The target was a bacterial XRE family transcriptional regulator.

Target sequence: MPTSKRPASDARKVFGIRLREARWERDLTLEDVAEKADMNWSYIAQVERGERNVSIDNLAALADAVDMALPDLLQPLPAGTDDQKTQAVSKKKKQTNG

Starting antibody Fv, with the heavy and light chains each numbered sequentially: VH: QVQLQESGPGLVAPSQSLSITCTVSGFSLTSYDVNWVRQPPGKGLEWLGMIEEDGYTSYNSALKSRLSISKDNSKSQVFLKMNSLHTDDTARYYCARGAPGRMDYWGQGTTLTVSS VL: DIVLTQSPASLSASVGETVTITCRASGNVLSLLAWYQQKQGKSPQLLVYSASKLADGVPSRFSGSGSGTQYSLKINSLQPEDFGSYYCQHYFGYVYTFGGGTKLEIK

Structure prediction before any mutation:
């Protein structure tokens, strides 16, 4: 339930996309990351989709699980990617929920 | 051994609905996503959509109003439904395992003909 | 949606030649790009993923390269079993697309 007082930030989407990219580059399943991060794999799927408000400690654990520094998973996405067009910033088709 | 097998009606009339089942073995539907891809005769591959490990679905934007993907993890089955069929929907329909994102194992496909 | 434009749409080459097929994306896909081979009458088979990683069992004469919006598949020392169709596919984000395909015919 994202909405107490603050809408979901673009940072959730950026981290989620970057986390999934890093996981895929390393041929890790969601279960592999879940084991390393001591988290539920379905929760990680939702994090990758930008659907969760993730604590900084959990962001750090996920970065470690995919062998990345946390700042690298927060790098802005390149201009003109389709995921930027689906963010709440301009127009779109909102976030989808599984 | 990873296997996927599509099963569908073969022939359907225009305006009717398609239902195709993908039965999988050798992996769990909670560990891998499954993609649907079609190929009209003599033409290229077209991604239709996918269902992720936790049940999240995503669809080809041009077709999404007509598509529905679901699964039954306990039966190792993934289902594709497509409404309001046109003759242009005549194609071979594949399911493929996402590993993830890329499709490393494919079924042999099942042919759908949409004709009156 | 990201559109993938493959070129050429078809080509003919002799056994032993080296060929290159290109795939251009309408937006950055962050190297989340795969290549598939489809022989006539068969299902597609994964050749390359992450732009440059060979799938298991794929001969080393295949190689992928590229980043951002520009990607290539190279086949060195073309063999008779390499004829067929080749497709690129991106898996960036949650809506994927295939390129239009390249038909490779062996002279």
């Amino acid at each position: 339930m994202p909405t107490s007082k603050r809408p979901a930030s673009d940072a959730r989407k950026v981290f989620g996309i970057r986390l999934r990219e890093a996981r895929w580059e390393r041929d890790l399943t969601l279960e592999d990351v879940a084991e390393k991060a001591d988290m539920n794999w379905s929760y990680i799927a939702q994090v990758e989709r930008g659907e969760r408000n993730v604590s900084i400690d959990n962001l750090a654990a996920l970065a470690d699980a995919v062998d990345m520094a946390l700042p690298d998973l927060l790098q802005p996405l390149p201009a003109g990617t389709d995921d930027q067009k689906t963010q709440a910033v301009s127009k779109k088709k909102k976030q989808t929920n599984g | 051994q990873v296997q996927l097998q599509e099963s569908g009606p073969g022939l359907v009339a225009p305006s009717q609905s398609l239902s195709i089942t993908c039965t999988v073995s050798g992996f769990s539907l909670t560990s891998y996503d499954v993609n649907w891809v079609r190929q009209p005769p003599g033409k290229g591959l077209e991604w239709l959509g996918m269902i992720e490990e936790d049940g999240y679905t995503s669809y080809n934007s041009a077709l999404k109003s007509r598509l529905s993907i679901s699964k039954d993890n306990s039966k190792s089955q993934v289902f594709l439904k497509m409404n309001s069929l046109h003759t242009d929907d005549t194609a071979r329909y594949y399911c493929a395992r996402g590993a993830p994102g890329r499709m490393d194992y494919w079924g042999q496909g099942t042919t759908l003909t949409v004709s009156s | 949606d990201i559109v993938l434009t493959q070129s050429p749409a078809s080509l003919s080459a002799s056994v032993g030649e080296t060929v290159t097929i290109t795939c251009r994306a309408s937006g950055n896909v962050l190297s989340l790009l795969a290549w598939y081979q489809q022989k006539q009458g068969k299902s597609p088979q994964l050749l390359v993923y992450s732009a440059s990683k060979l799938a298991d069992g794929v001969p080393s004469r295949f190689s992928g390269s590229g980043s951002g919006t520009q990607y290539s598949l190279k086949i060195n020392s073309l063999q008779p079993e390499d004829f067929g169709s080749y497709y690129c596919q991106h898996y960036f984000g949650y809506v994927y697309t295939f390129g239009g395909g390249t038909k490779l015919e062996i002279k």

All structures described here, and all gains, losses and neutral effects, are computational estimates rather than measurements.

## Trial 1: heavy 56 and light 30

Heavy Y56N in CDR-H2, combined with light L30V in CDR-L1, underperformed the starting design in silico. Heavy Y56 had rested against target R49, and light L30 against target E21 and P78. Both replacements were smaller and may have removed useful packing surface, but the variant could not be placed reliably and neither edit could be singled out. The starting design remained the baseline.

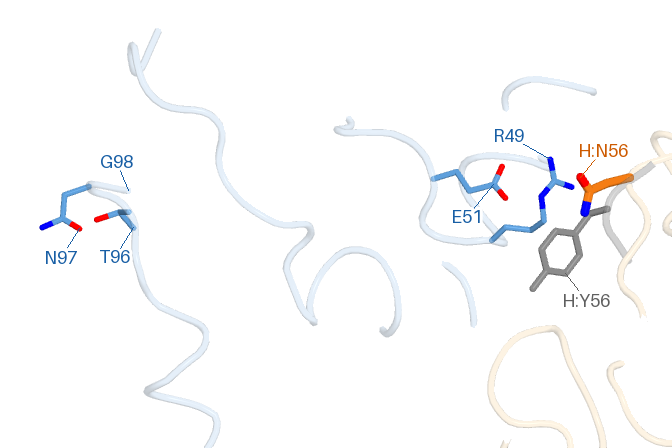
Heavy Y56N is shown with target R49, E51, T96, N97 and G98, with the old side chain in gray, the new one in orange and target residues in blue. Each close-up shows one of several predicted models, with close polar atoms joined by dashes; only those that persist from model to model count as bonds in the text.

## Trial 2: heavy 30 and 101

Heavy T30A in CDR-H1 and heavy G101N in CDR-H3 were together predicted to be severely damaging. Heavy T30 had packed against target W41, while heavy G101 only grazed target W24. Alanine offers less surface than threonine, and replacing glycine can restrict a loop or crowd its neighbors. With no dependable pose, both explanations remained conjecture, and the pair was discarded.

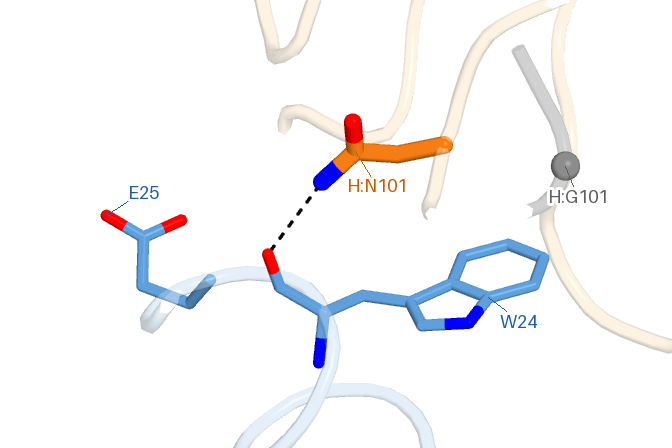
Heavy G101N is shown with target W24 and E25.

## Trial 3: light 96

On its own, light Y96Q in CDR-L3 underperformed the baseline by a wide margin in silico. The tyrosine had made only marginal contact with target R20 and W24, too little to explain the loss, and the variant had no reliable pose. The ring may have supported the surrounding loops in a way that a flexible, polar glutamine could not. Tyrosine was retained.

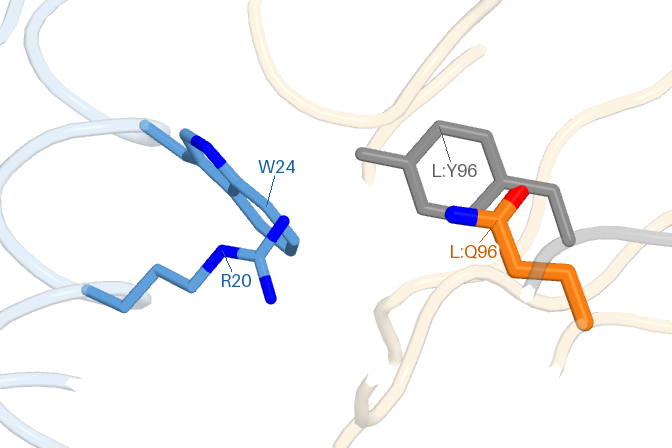
Light Y96Q is shown with target R20 and W24.

## Trial 4: heavy 53 and 98

Heavy E53Q in CDR-H2, together with heavy G98L in CDR-H3, was predicted to be strongly advantageous. Heavy E53 had packed against target L30 and W41. Glutamine kept the W41 contact and donated a hydrogen bond to target E31, plausibly replacing repulsion between acidic groups with a favorable pairing. Heavy 98 had no consistent target contact before or after.

The pose shifted, and light N28 exchanged packing on target P78 for a backbone-to-backbone hydrogen bond with target G80. The contacts pointed toward heavy Q53, although this trial could not separate the edits. Both entered the baseline.

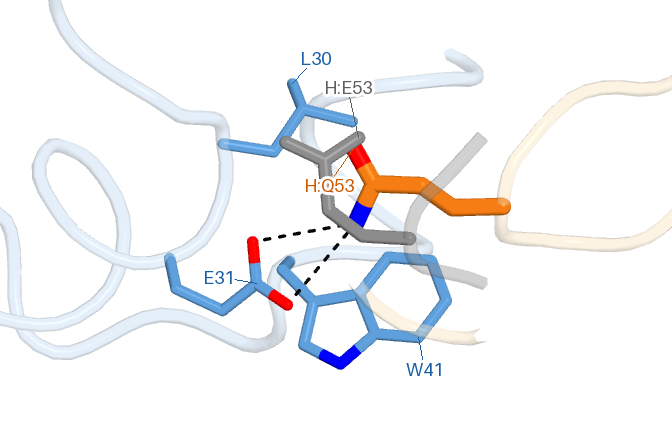
Heavy E53Q is shown with target L30, E31 and W41.

## Trial 5: light 91

Light Y91L in CDR-L3 outperformed the baseline in silico and was carried forward. Like the tyrosine, leucine packed against target W24, but its backbone also formed a hydrogen bond with target R20. Light Y94 meanwhile lost a hydrogen bond to that arginine. The smaller hydrophobic side chain may have fitted better beside the tryptophan and allowed the loop to settle against this target helix.

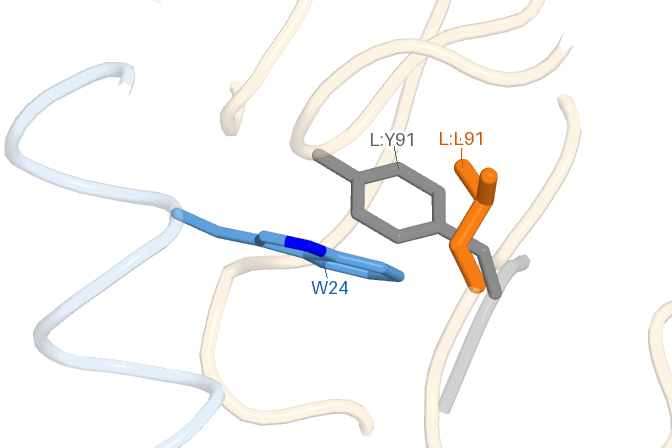
Light Y91L is shown with target W24.

## Trial 6: heavy 53 and light 96

The pairing of heavy Q53R and light Y96W was predicted to be tolerated, without improving on the baseline, and was not kept. Arginine turned the hydrogen bond with target E31 into a salt bridge and still packed on target W41. Tryptophan made firmer contact with target W24 than tyrosine had.

In the shifted pose, light L32 gained packing on target E21. However, heavy S31 lost its hydrogen bond to target E31, light L91 its bond to target R20, and light N28 its packing on target T81. These changes may have offset one another.

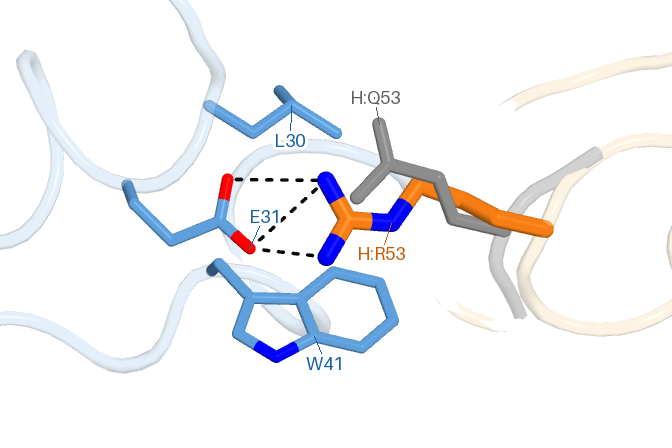
Heavy Q53R is shown with target L30, E31 and W41.

## Trial 7: light 92

Light F92L in CDR-L3 performed about as well as the baseline in silico. Phenylalanine had packed against target I17 and T81, whereas leucine only brushed these residues and target D82 and Q84. The light L91 hydrogen bond to target R20 disappeared, but heavy E52 gained a salt bridge to that arginine and light I2 packed on target D82. Close ring packing appeared dispensable, although the edit was not adopted.

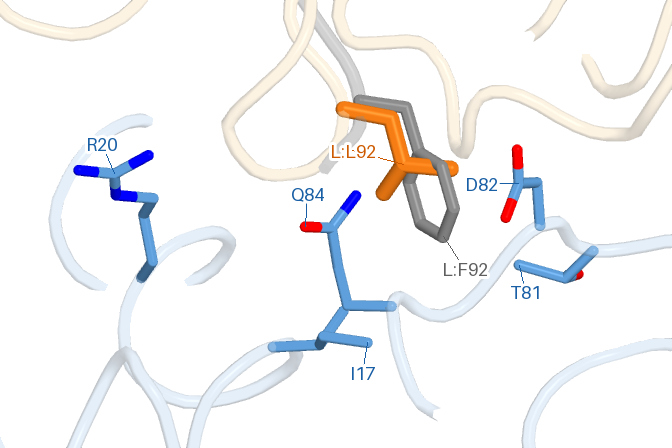
Light F92L is shown with target I17, R20, T81, D82 and Q84.

## Trial 8: light 92

Light F92H was predicted to be tolerated, with no net gain. Histidine preserved the packing on target I17 and used its polar ring to hydrogen-bond to the backbone of target T81. Light L30 gained packing on target T81, light L32 on target W24, and light Y96 formed a hydrogen bond to target R20. The added contacts did not translate into an advantage, so phenylalanine stayed.

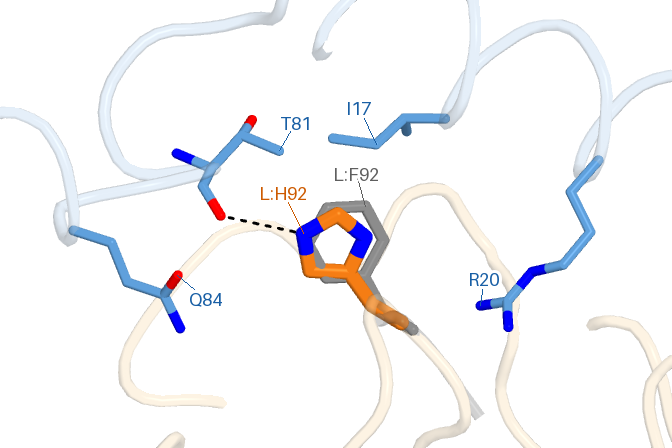
Light F92H is shown with target I17, R20, T81 and Q84.

## Trial 9: heavy 53 and light 91

Reverting both heavy Q53E and light L91Y was predicted to be highly damaging. Glutamate lost the hydrogen bond to target E31 and returned to packing on target L30 and W41. Tyrosine still contacted target W24 but lacked the backbone bond to target R20. The pose shifted, and heavy E52 gained a salt bridge with target R20.

This rejected variant still carried heavy L98, suggesting that the leucine could not sustain the earlier gains alone.

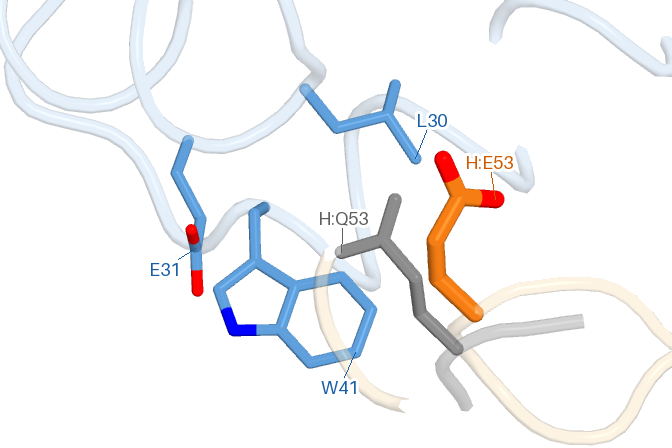
Heavy Q53E is shown with target L30, E31 and W41.

## Trial 10: heavy 53 and light 93

In silico, heavy Q53Y with light G93Q in CDR-L3 underperformed the baseline. Tyrosine packed against target L30, W41 and A45 but made no hydrogen bond to target E31. Light Q93 packed on target I17 and lacked the backbone bond that glycine had made to target R20. Light L91 also lost its bond to that arginine, while light Y96 gained one and light L32 packed on target W24.

Extra packing apparently did not make up for the lost polar contacts. Either edit could have been responsible, and neither was kept.

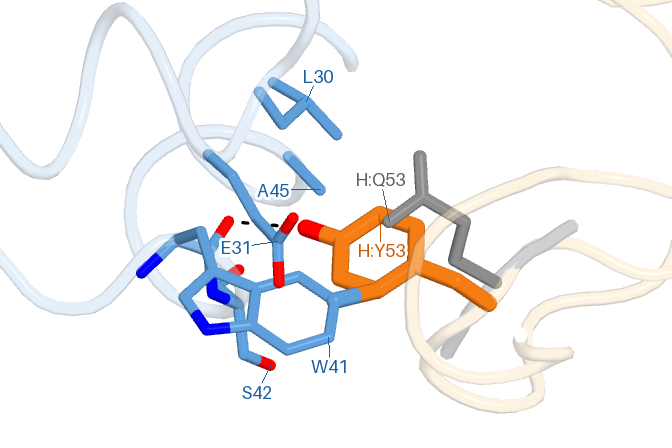
Heavy Q53Y is shown with target L30, E31, W41, S42 and A45.

## Trial 11: light 32

Shortening the side chain through light L32A in CDR-L1 was predicted to be tolerated. In the baseline, leucine had only skimmed target W24, so little was probably lost when alanine fell out of steady contact. Light K53 switched its salt bridge from target E25 to D27, keeping an acidic partner. With no gain, the baseline was unchanged.

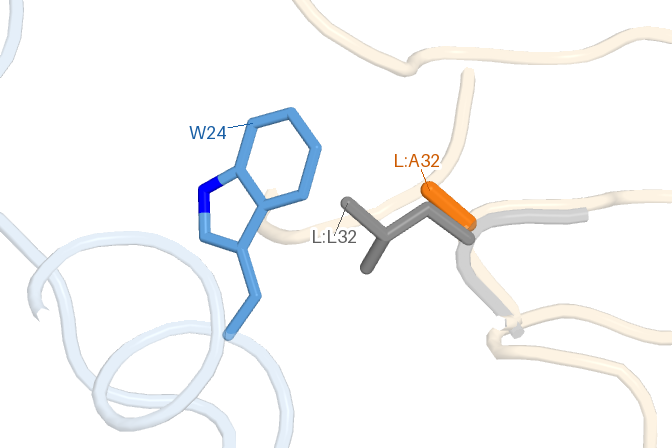
Light L32A is shown with target W24.

## Trial 12: heavy 98

The reversion heavy L98G roughly matched the baseline in silico. Leucine had been in only glancing contact with target W24, and glycine made no consistent contact, while light L32 gained packing on that tryptophan. This supported the inference that heavy E53Q had supplied most of the gain in trial 4. Heavy L98 nevertheless remained in the baseline.

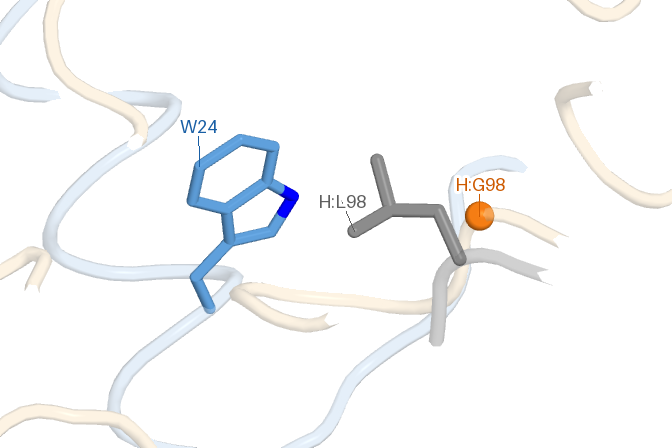
Heavy L98G is shown with target W24.

## Trial 13: heavy 56

Heavy Y56I was predicted to have little effect and was not adopted. Tyrosine had packed against target R49 and K91 and hydrogen-bonded to the backbone of target Q87. Isoleucine kept only the R49 contact, and light L32 gained packing on target W24. A nonpolar surface against the arginine therefore seemed sufficient, with the contacts to the target's C-terminal region adding little.

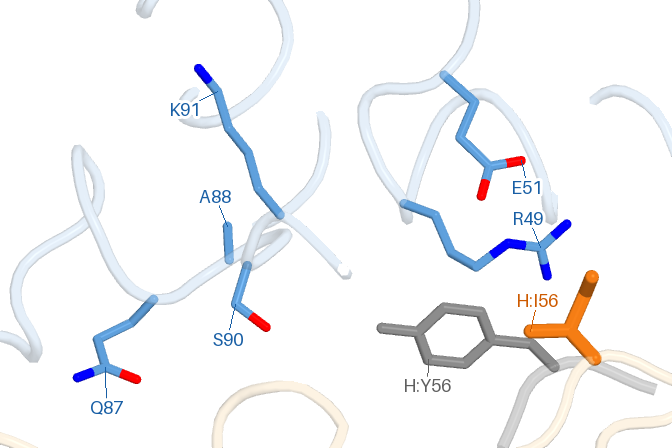
Heavy Y56I is shown with target R49, E51, Q87, A88, S90 and K91.

## Trial 14: heavy 56 and light 53

Together, heavy Y56F and light K53R in CDR-L2 were predicted to be tolerated. Phenylalanine stayed against target R49 but lost the contact with target K91 and, lacking a hydroxyl, the bond to target Q87. Arginine preserved the lysine's salt bridge to target E25 and hydrogen bond to its backbone, and added packing on it. Both edits conserved the main chemistry of their positions, which may explain the even result. The baseline stood.

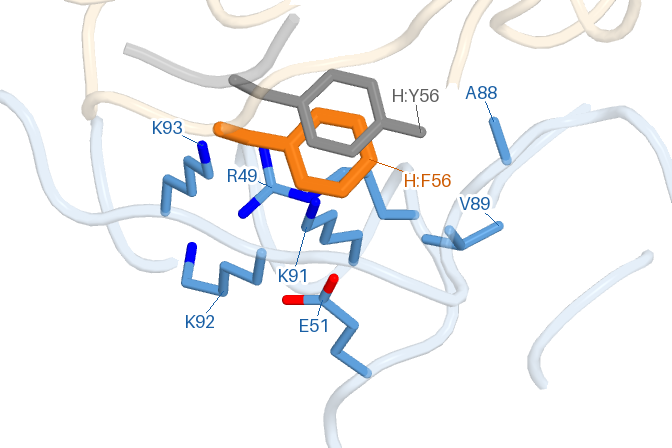
Heavy Y56F is shown with target R49, E51, A88, V89, K91, K92 and K93.

## Trial 15: light 94

Light Y94F in CDR-L3 neither outperformed nor underperformed the baseline appreciably in silico, and was left out. Tyrosine had packed on target R20 and R49 and hydrogen-bonded to the backbone of target E48. Phenylalanine retained only the R49 packing. Light L91 and G93 both lost their backbone bonds to target R20, while light L32 gained packing on target E21 and W24. Neither the hydroxyl nor these backbone bonds appeared essential.

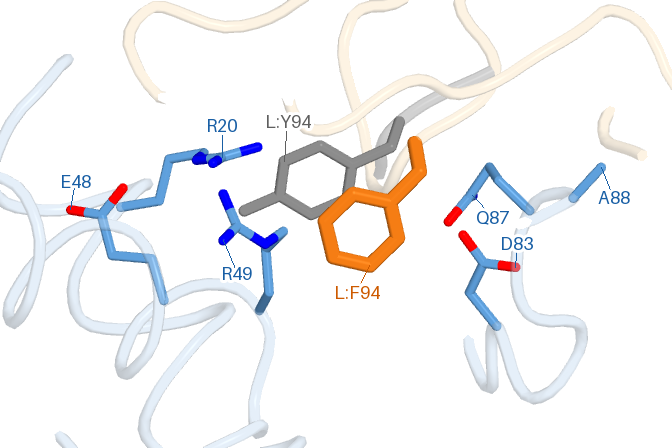
Light Y94F is shown with target R20, E48, R49, D83, Q87 and A88.

## Trial 16: light 29 and 96

Light V29I in CDR-L1, paired with light Y96W, was predicted to be neutral and was not carried forward. Neither residue at light 29 contacted the target consistently. Tryptophan again packed against target W24, which tyrosine had only grazed, and light Y94 gained a hydrogen bond to target R20. Set beside the large loss with glutamine, the result suggested that light 96 needed a bulky aromatic side chain.

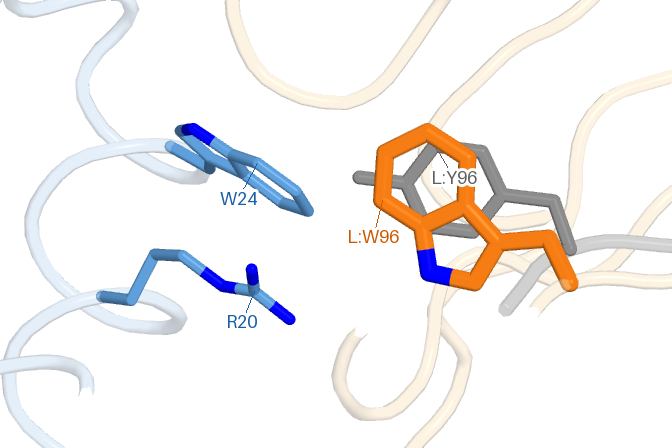
Light Y96W is shown with target R20 and W24.

## Trial 17: heavy 59

For heavy Y59N in CDR-H2, the prediction was essentially no change. Neither tyrosine nor asparagine made steady contact with the target, which probably explained why a substantial change in size and polarity mattered so little. The baseline kept its tyrosine.

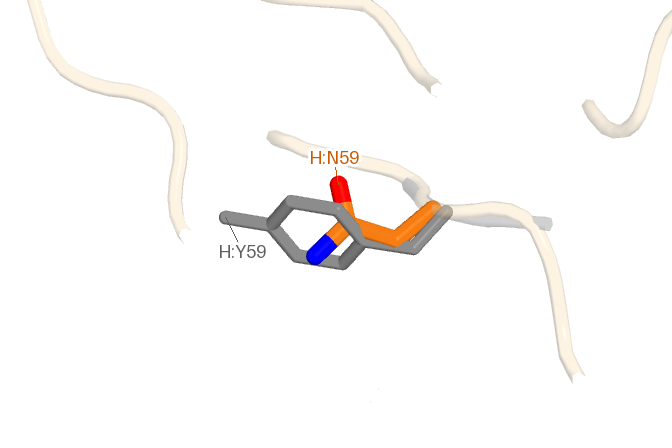
Heavy Y59N is shown, with no target residue near enough to be drawn.

## Trial 18: heavy 59 and light 93

Heavy Y59N combined with light G93D was predicted to be tolerated but offered no advantage, and was not kept. Heavy 59 again had no steady target contact. Aspartate at light 93 lost the glycine's backbone bond to target R20 and only brushed target I17, R20 and K85, forming no salt bridge despite its charge. The pose shifted, light N28 lost packing on target T81, and light Y96 gained a possibly compensating hydrogen bond to target R20.

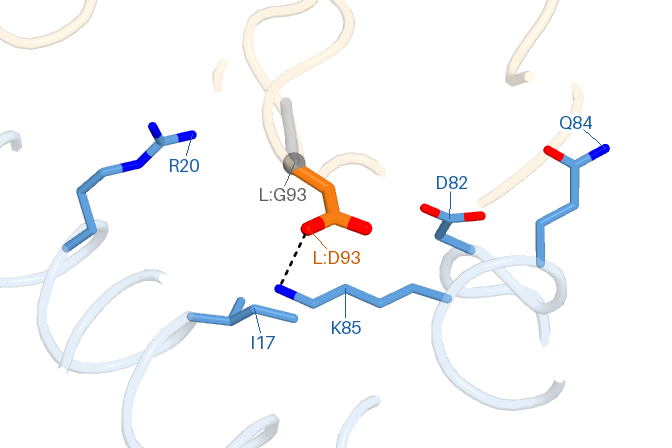
Light G93D is shown with target I17, R20, D82, Q84 and K85.

## Overall design and target preferences

The best design was the baseline established in trial 5, carrying heavy E53Q, heavy G98L and light Y91L. It far outperformed the starting design in silico, and its interface was predicted with confidence.

Final sequence: VH: QVQLQESGPGLVAPSQSLSITCTVSGFSLTSYDVNWVRQPPGKGLEWLGMIEQDGYTSYNSALKSRLSISKDNSKSQVFLKMNSLHTDDTARYYCARLAPGRMDYWGQGTTLTVSS VL: DIVLTQSPASLSASVGETVTITCRASGNVLSLLAWYQQKQGKSPQLLVYSASKLADGVPSRFSGSGSGTQYSLKINSLQPEDFGSYYCQHLFGYVYTFGGGTKLEIK

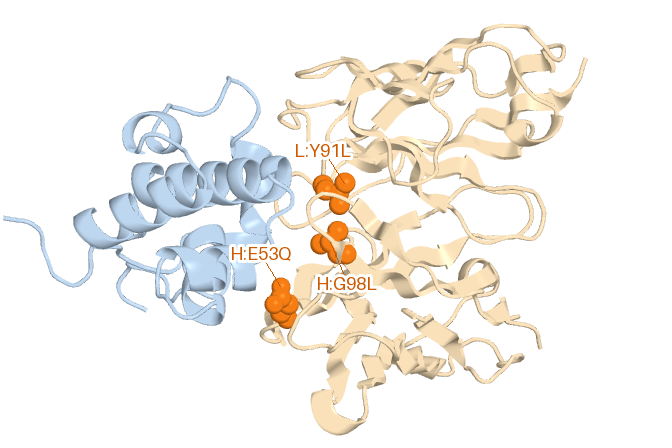
The whole final complex is shown with the target in pale blue, the binder in pale orange and the side chains that differ from the start as orange spheres.

The predictions favored a side chain at heavy 53 that could donate a hydrogen bond to target E31 while packing on target W41. Glutamine served, and arginine was tolerated in a paired edit. Around target W24, they favored leucine over tyrosine at light 91 and an aromatic residue at light 96. Target R49 was covered by heavy 56 and light 94, where hydrophobic bulk appeared to matter more than a hydroxyl.

Complementary charges completed the modelled interface, with heavy E52 and D54 against target R49, heavy R102 against target D27, and light K53 against target E25. Heavy S31 hydrogen-bonded to target E31 and heavy P100 packed on target W24. Of these binder positions, only light 53 was edited, and only to another basic residue. Light 32 and 92 and heavy 59 and 98 accepted the changes tried, and no single backbone bond to target R20 appeared indispensable.

The predictions argued against glutamine at light 96 and against an acidic residue at heavy 53, next to target E31. They also disfavored heavy Y56N with light L30V, heavy T30A with heavy G101N, and heavy Q53Y with light G93Q, although the responsible edit in each pair remained unresolved.